User: The target is a DUF4148 domain-containing protein from Cyanophyceae.

Target sequence: MLKYFTFAAVGLSTLMLPMAAQAGELTQREIHQERRIAQGVKSGELNPQELRNLQRREASIAAQRFRFAHNGNGLQPWERRIVNQRLDNVSHSIYKDKHD

Starting antibody Fv, numbered sequentially along each chain: VH: EVQLVESGGDLVKPGGSLKLSCAASRFTSSNYAMSWVRQTPDKRLEWVATISSDGSNKYYPDSVKGRFTISRDNAKNTLYLQMSSLRSEDTAMYYCARNWFFILEYWGQGTSVTVSS VL: DVVMTQTPLSLPVSLGDQASISCRSSQSIDEFLIFNSLHWYLQKPGQSPKVLMYKHYNLESGVSDRFSGSGSGTDFTLKISRVEAEDLGVYFCSQSYFYPFTFGAGTKLELK

This is the structural model for those sequences.
């Protein structure tokens, strides 16, 4: 039977499906960070406030990537750099929140 | 099926201390966050503490913060609640629970704590 | 702290009735895309509480198809389509969207 660990795959995957068609590497980073967040919640290292904050930031990043990918010229290198920087910042926040 | 058995509940005087234990079996407790929840005599439920799977993070409501300490011994598959500076409002049935994410998935049968003069 | 208000506090029923239990939160506790943050527990007479998982959590461990949950924001409802004797007891809603985790006062489902 499936466990109730659909958190990372279902929620963010639903938001990211249109973006995944246009941004393989960035989509893989976003999925990896979702799994890190889910693991932190399962273990109790992340509290509800940290989860809410991380989820809001992930959703914002995914929405921005989607807008970049659909503004006429596809996902440009400078737009990729913006998304990557935000993903780096979130990655740091996940680490810090798990260790605070 | 998952089993959680609490022990150590007793009658104590205000200002006293007590340590509760929860023996876990039929699962590896080190894979799960765990919690204490109490049921007061009016049957209300109150979350008391949560500890991360490796014991590195501990969380408490203001009502018990500074007086209660949750801990675990994963080698013994055992959860603890050290209570100090006990007050009459701490009188309750104390349950340990295994977390599934933020859900209290399995609960023990409870151990009774009474704080009375 | 988020206050969870349950209504009714007592719900007398006959076996076979439909029952509906309301839970209202003092702040919005809607799910993000990823997690349920509103949960239901059943405490049968003489027993400890037990989590009551409705369908989207996979029905693997004793949750009957007769139970369904709905609602969002501040208003949530648990429905039981046909009450059976094994459903009697006290139902608690709980939120895990904010610390501290908080519970409603309970709704006692009992025979008329």

Reply: All structures and binding outcomes here are computed predictions, not measurements.

User: The first trial changes light-chain phenylalanine 98 to asparagine. What happens?

Reply: In CDR-L3, Phe98 rests against target Arg52. The modelled interface improves, and this becomes the baseline. Asn98 hydrogen-bonds to Arg52, suggesting that a polar partner suits that arginine, although contacts with target Asn47 and Pro48 are lost elsewhere.

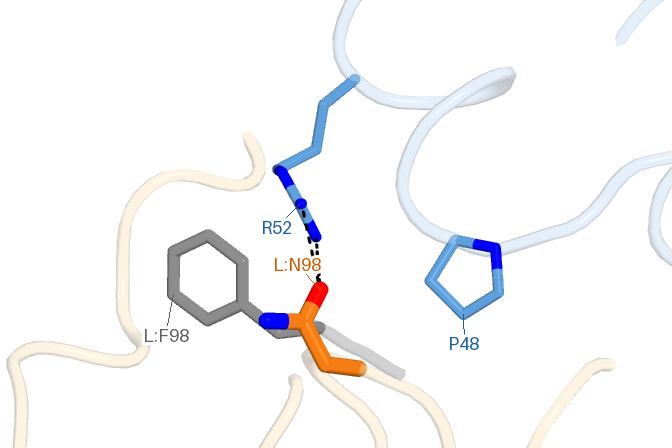
Light-chain phenylalanine 98 (gray) to asparagine (orange), with target Pro48 and Arg52 (blue). In every panel, a dashed line is a polar contact in that particular model; the description keeps to bonds found in a majority of the models.

User: What about heavy-chain tryptophan 100 to tyrosine?

Reply: Trp100, in CDR-H3, grazes target Leu2. The ranking hardly moves, so the baseline stays. The antibody shifts and Tyr100 finds no lasting contact, but there was probably little to lose.

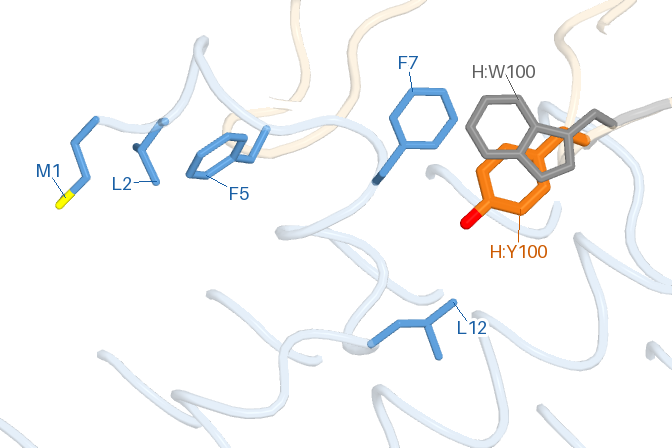
Heavy-chain tryptophan 100 to tyrosine, with target Leu2, Phe5 and Phe7.

User: And heavy-chain asparagine 57 to leucine, with light-chain tyrosine 54 to histidine and serine 96 to alanine?

Reply: All three only brush the target: Asn57 at Gly44, Glu45 and Lys98, Tyr54 at Tyr4 and Phe5, and Ser96 at Pro48. The calculation shows no clear preference, and none is kept. In a shifted pose, Leu57 lies against target Glu45 and Asp100, while the other two remain marginal. A hydrocarbon presumably offers those acids little.

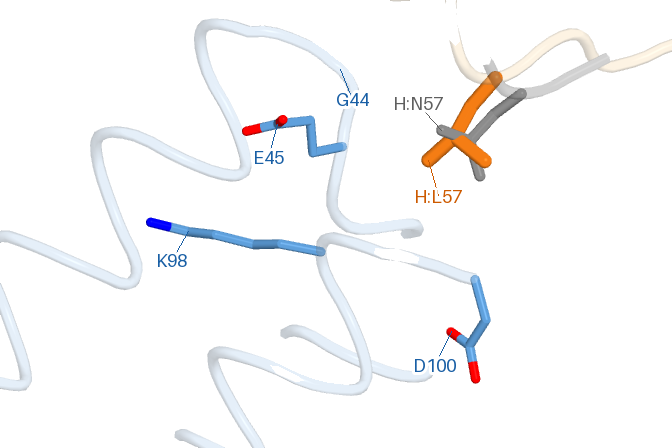
Heavy-chain asparagine 57 to leucine, with target Gly44, Glu45, Lys98 and Asp100.

User: How does light-chain serine 61 to phenylalanine fare?

Reply: Ser61, in CDR-L2, has no stable contact with the target. The design ranks about level, leaving the baseline in place. Although the pose moves, Phe61 also finds no partner and is probably too remote.

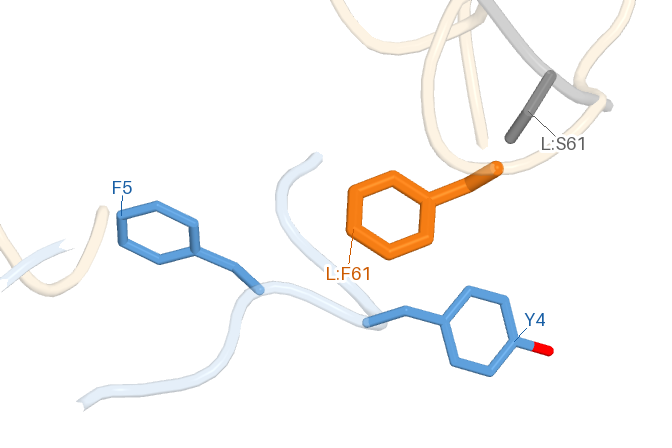
Light-chain serine 61 to phenylalanine, with target Tyr4 and Phe5.

User: What of heavy-chain alanine 33 to tryptophan, with light-chain leucine 59 to glycine and tyrosine 99 to tryptophan?

Reply: Ala33 skims target Lys42, Ser43 and Gly44, Leu59 has no regular partner, and Tyr99 leans on target Asn47 and Pro48. The combination is strongly disfavored by the calculation and dropped. No reliable complex emerges. The larger rings may crowd the interface, but no single mutation can be blamed.

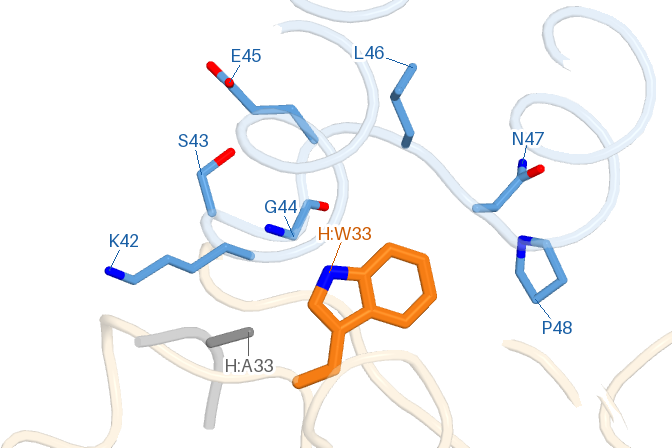
Heavy-chain alanine 33 to tryptophan, with target Lys42 through Pro48.

User: And light-chain tyrosine 97 to glutamate?

Reply: Tyr97, in CDR-L3, lies against target Arg52 and makes a backbone hydrogen bond to it. The mutant ranks worse, so tyrosine stays. The antibody cannot be placed with confidence. Glutamate might seem a natural partner for arginine, but the ring's surface may matter more here than charge.

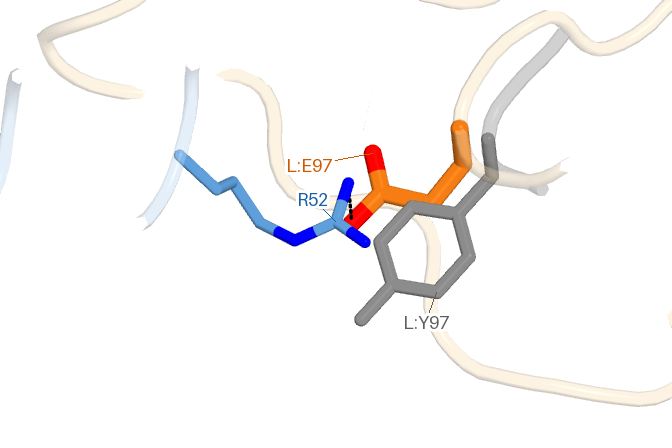
Light-chain tyrosine 97 to glutamate, with target Arg52.

User: What does heavy-chain phenylalanine 101 to arginine do?

Reply: Phe101, in CDR-H3, nestles among target Phe5, Ala38, Val41 and Lys42. The modelled interface deteriorates, and the baseline holds. The pose changes, with Arg101 retaining only Val41. A charged group probably suits this largely nonpolar patch poorly.

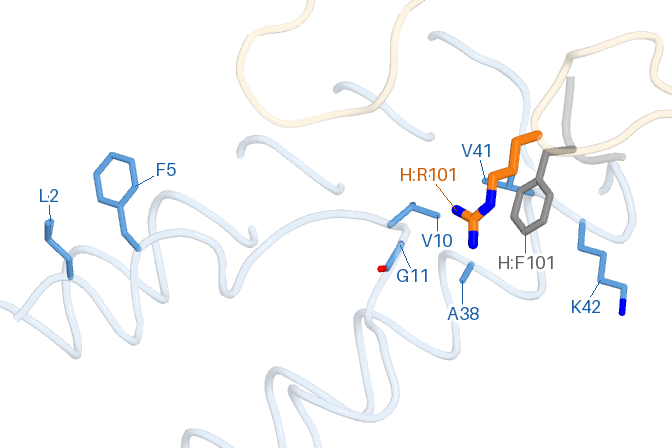
Heavy-chain phenylalanine 101 to arginine, with target Phe5, Ala38, Val41 and Lys42.

User: And light-chain tyrosine 54 to phenylalanine?

Reply: This framework tyrosine lightly touches target Tyr4 and Phe5. The ranking is essentially unchanged, and the mutation is set aside. Phe54 makes no persistent contact, suggesting that the hydroxyl contributes little in this baseline.

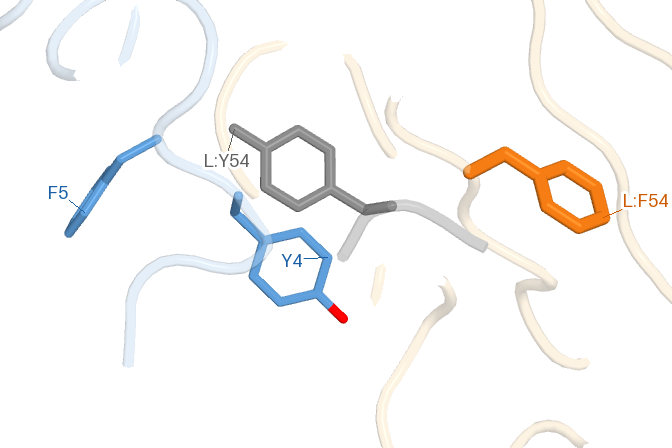
Light-chain tyrosine 54 to phenylalanine, with target Tyr4 and Phe5.

User: How about heavy-chain serine 52 to asparagine, serine 53 to tyrosine and tyrosine 59 to aspartate?

Reply: In CDR-H2, Ser52 sits against target Gly44, Ser53 pairs backbone to backbone with target Ser43, and Tyr59 hydrogen-bonds to the Gly44 backbone. This trial ranks far worse and is discarded. It yields no trustworthy pose. Enlarging both serines while shortening the tyrosine may spoil a close fit, though the effects cannot be separated.

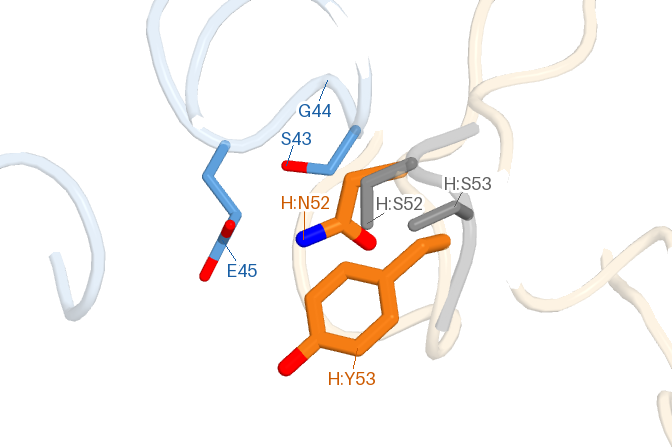
Heavy-chain serine 52 to asparagine and serine 53 to tyrosine, with target Ser43, Gly44 and Glu45.

User: And light-chain isoleucine 34 to valine?

Reply: Ile34, in CDR-L1, meets target Ala9, Val10 and Gln55. The calculation rates both about equally, so isoleucine remains. The shorter Val34 only grazes target Thr6 and Gln55, suggesting that the lost packing matters little.

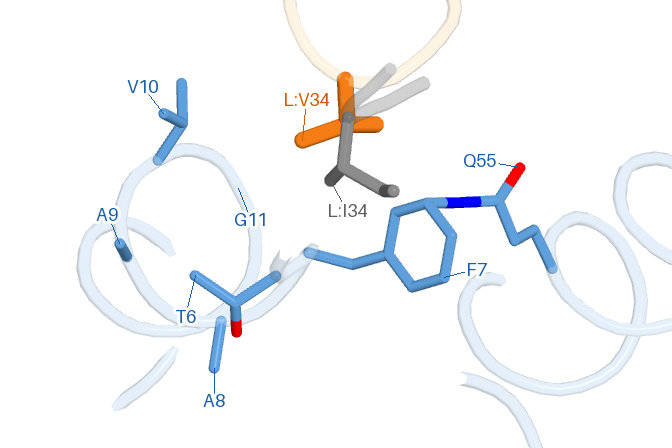
Light-chain isoleucine 34 to valine, with target Thr6, Ala9, Val10 and Gln55.

User: What about heavy-chain serine 53 to threonine and phenylalanine 102 to proline, with light-chain tyrosine 97 to isoleucine?

Reply: Ser53 bonds to target Ser43, Phe102 covers target Val41, Asn47, Pro48 and Leu51, and Tyr97 holds target Arg52. The modelled interface deteriorates sharply, and nothing carries forward. No dependable arrangement is predicted. Proline removes a broad ring and could distort CDR-H3, but the other mutations may contribute.

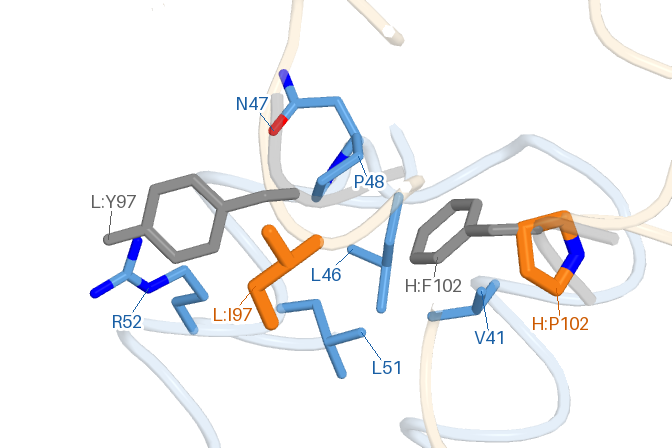
Heavy-chain phenylalanine 102 to proline and light-chain tyrosine 97 to isoleucine, with target Val41, Pro48, Leu51 and Arg52.

User: And heavy-chain asparagine 57 to lysine?

Reply: Asn57, in CDR-H2, just reaches target Gly44, Glu45 and Lys98. The mutation is favored by the calculation and joins the baseline. Lys57 forms a salt bridge with target Asp100 and hydrogen-bonds to the backbones of target Glu45 and Asp97. Its long, positive side chain seems to complement this acidic spot as the earlier leucine could not.

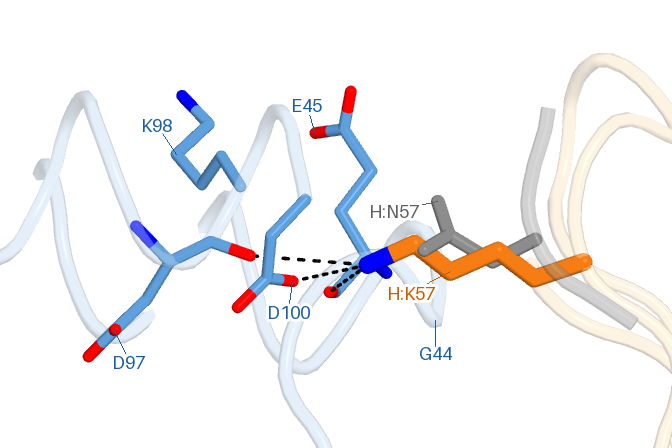
Heavy-chain asparagine 57 to lysine, with target Glu45, Asp97 and Asp100.

User: What comes of heavy-chain tyrosine 32 to phenylalanine and serine 52 to proline, with light-chain tyrosine 97 to isoleucine?

Reply: The original residues contact target Lys42, Gly44 and Arg52, respectively. Ranking far worse, the set is left behind. The replacements keep those contacts in a shifted pose, and heavy-chain Lys57 gains a salt bridge to target Glu50, so the contacts do not explain the decline.

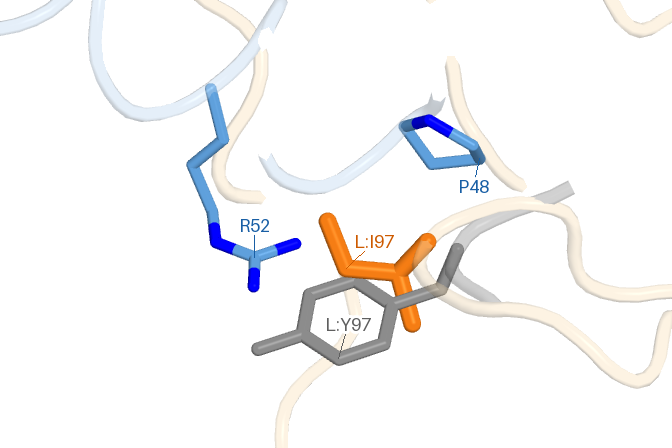
Light-chain tyrosine 97 to isoleucine, with target Pro48 and Arg52.

User: And heavy-chain aspartate 54 to serine and tryptophan 100 to tyrosine, with light-chain tyrosine 57 to phenylalanine?

Reply: Asp54, in CDR-H2, sits near the similarly negative target Glu45. Trp100 now rests on target Lys3 and Tyr4, while Tyr57 has no consistent partner. The design ranks better, and all three enter the baseline.

Ser54 brushes Glu45, Tyr100 meets target Tyr4 and Lys42, and Phe57 stays unengaged. Light-chain Glu60 also gains a hydrogen bond to target Tyr4. Relief of charge repulsion is plausible, especially as Tyr100 alone made little difference earlier, but this trial does not isolate it.

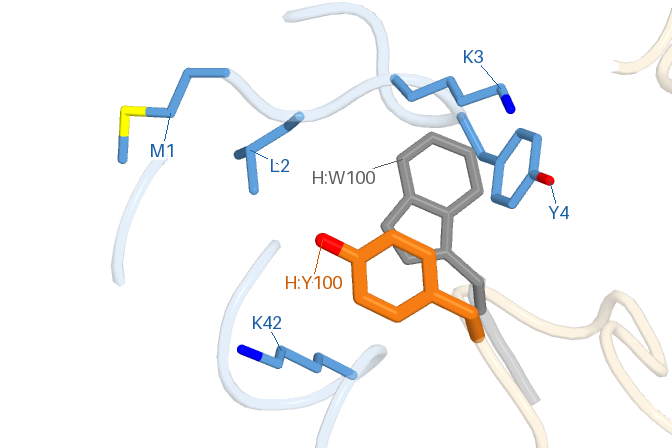
Heavy-chain tryptophan 100 to tyrosine, with target Lys3, Tyr4 and Lys42.

User: How does heavy-chain phenylalanine 101 to leucine fare?

Reply: Phe101 now spans target Leu2, Tyr4, Phe5, Ala38, Val41 and Lys42. Leucine is disfavored by the calculation and not adopted. It keeps only Tyr4, Phe5 and Val41, and heavy-chain Lys57 loses its packing against target Asp100, despite new contacts with Lys42 elsewhere. Being nonpolar is apparently insufficient without reach.

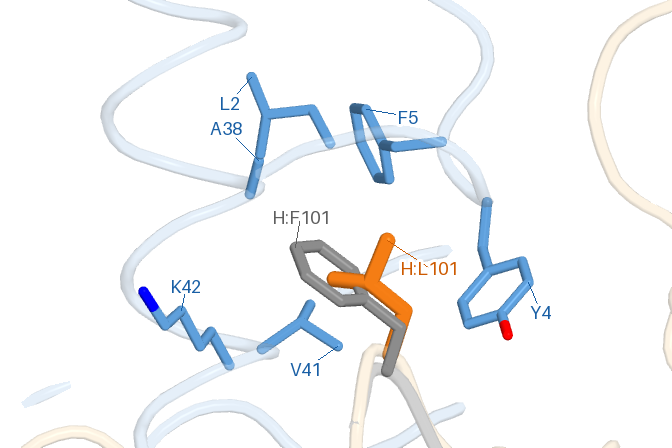
Heavy-chain phenylalanine 101 to leucine, with target Leu2, Tyr4, Phe5, Ala38, Val41 and Lys42.

User: And heavy-chain phenylalanine 101 to methionine?

Reply: Phe101 starts from the same contacts. The two designs rank about equally, so phenylalanine stays. Met101 reaches the whole patch, suggesting that a long, flexible, nonpolar side chain can stand in for the ring.

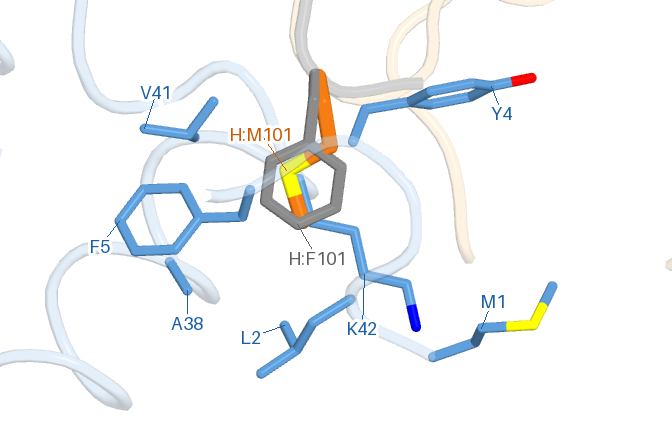
Heavy-chain phenylalanine 101 to methionine, with target Leu2, Tyr4, Phe5, Ala38, Val41 and Lys42.

User: Which design is best overall?

Reply: It carries heavy-chain Ser54, Lys57 and Tyr100 with light-chain Phe57 and Asn98. It ranks far better than the start, and its interface is predicted with moderate confidence.

Final sequence: VH: EVQLVESGGDLVKPGGSLKLSCAASRFTSSNYAMSWVRQTPDKRLEWVATISSSGSKKYYPDSVKGRFTISRDNAKNTLYLQMSSLRSEDTAMYYCARNYFFILEYWGQGTSVTVSS VL: DVVMTQTPLSLPVSLGDQASISCRSSQSIDEFLIFNSLHWYLQKPGQSPKVLMYKHFNLESGVSDRFSGSGSGTDFTLKISRVEAEDLGVYFCSQSYNYPFTFGAGTKLELK

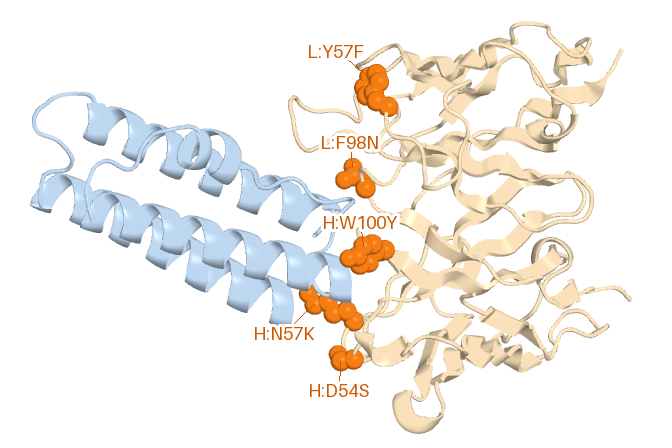
The final complex, with the target pale blue, the antibody pale orange and mutated side chains as orange spheres.

User: What does this target want from a binder?

Reply: The predictions favor broad nonpolar coverage around target Val41, from phenylalanine or methionine at heavy-chain 101, alongside heavy-chain Phe102. At target Arg52, they favor light-chain Tyr97 for packing and Asn98 for hydrogen bonding. Near target Glu45 and Asp100, they favor lysine at heavy-chain 57 and possibly an uncharged residue at heavy-chain 54.

They disfavor arginine or leucine at heavy-chain 101 and glutamate at light-chain 97. Less certainly, because those mutations came in groups, they favor keeping heavy-chain Ala33, Ser52 and Ser53 small beside target Ser43 and Gly44, preserving the hydrogen bond from heavy-chain Tyr59, and avoiding proline at heavy-chain 52 and 102.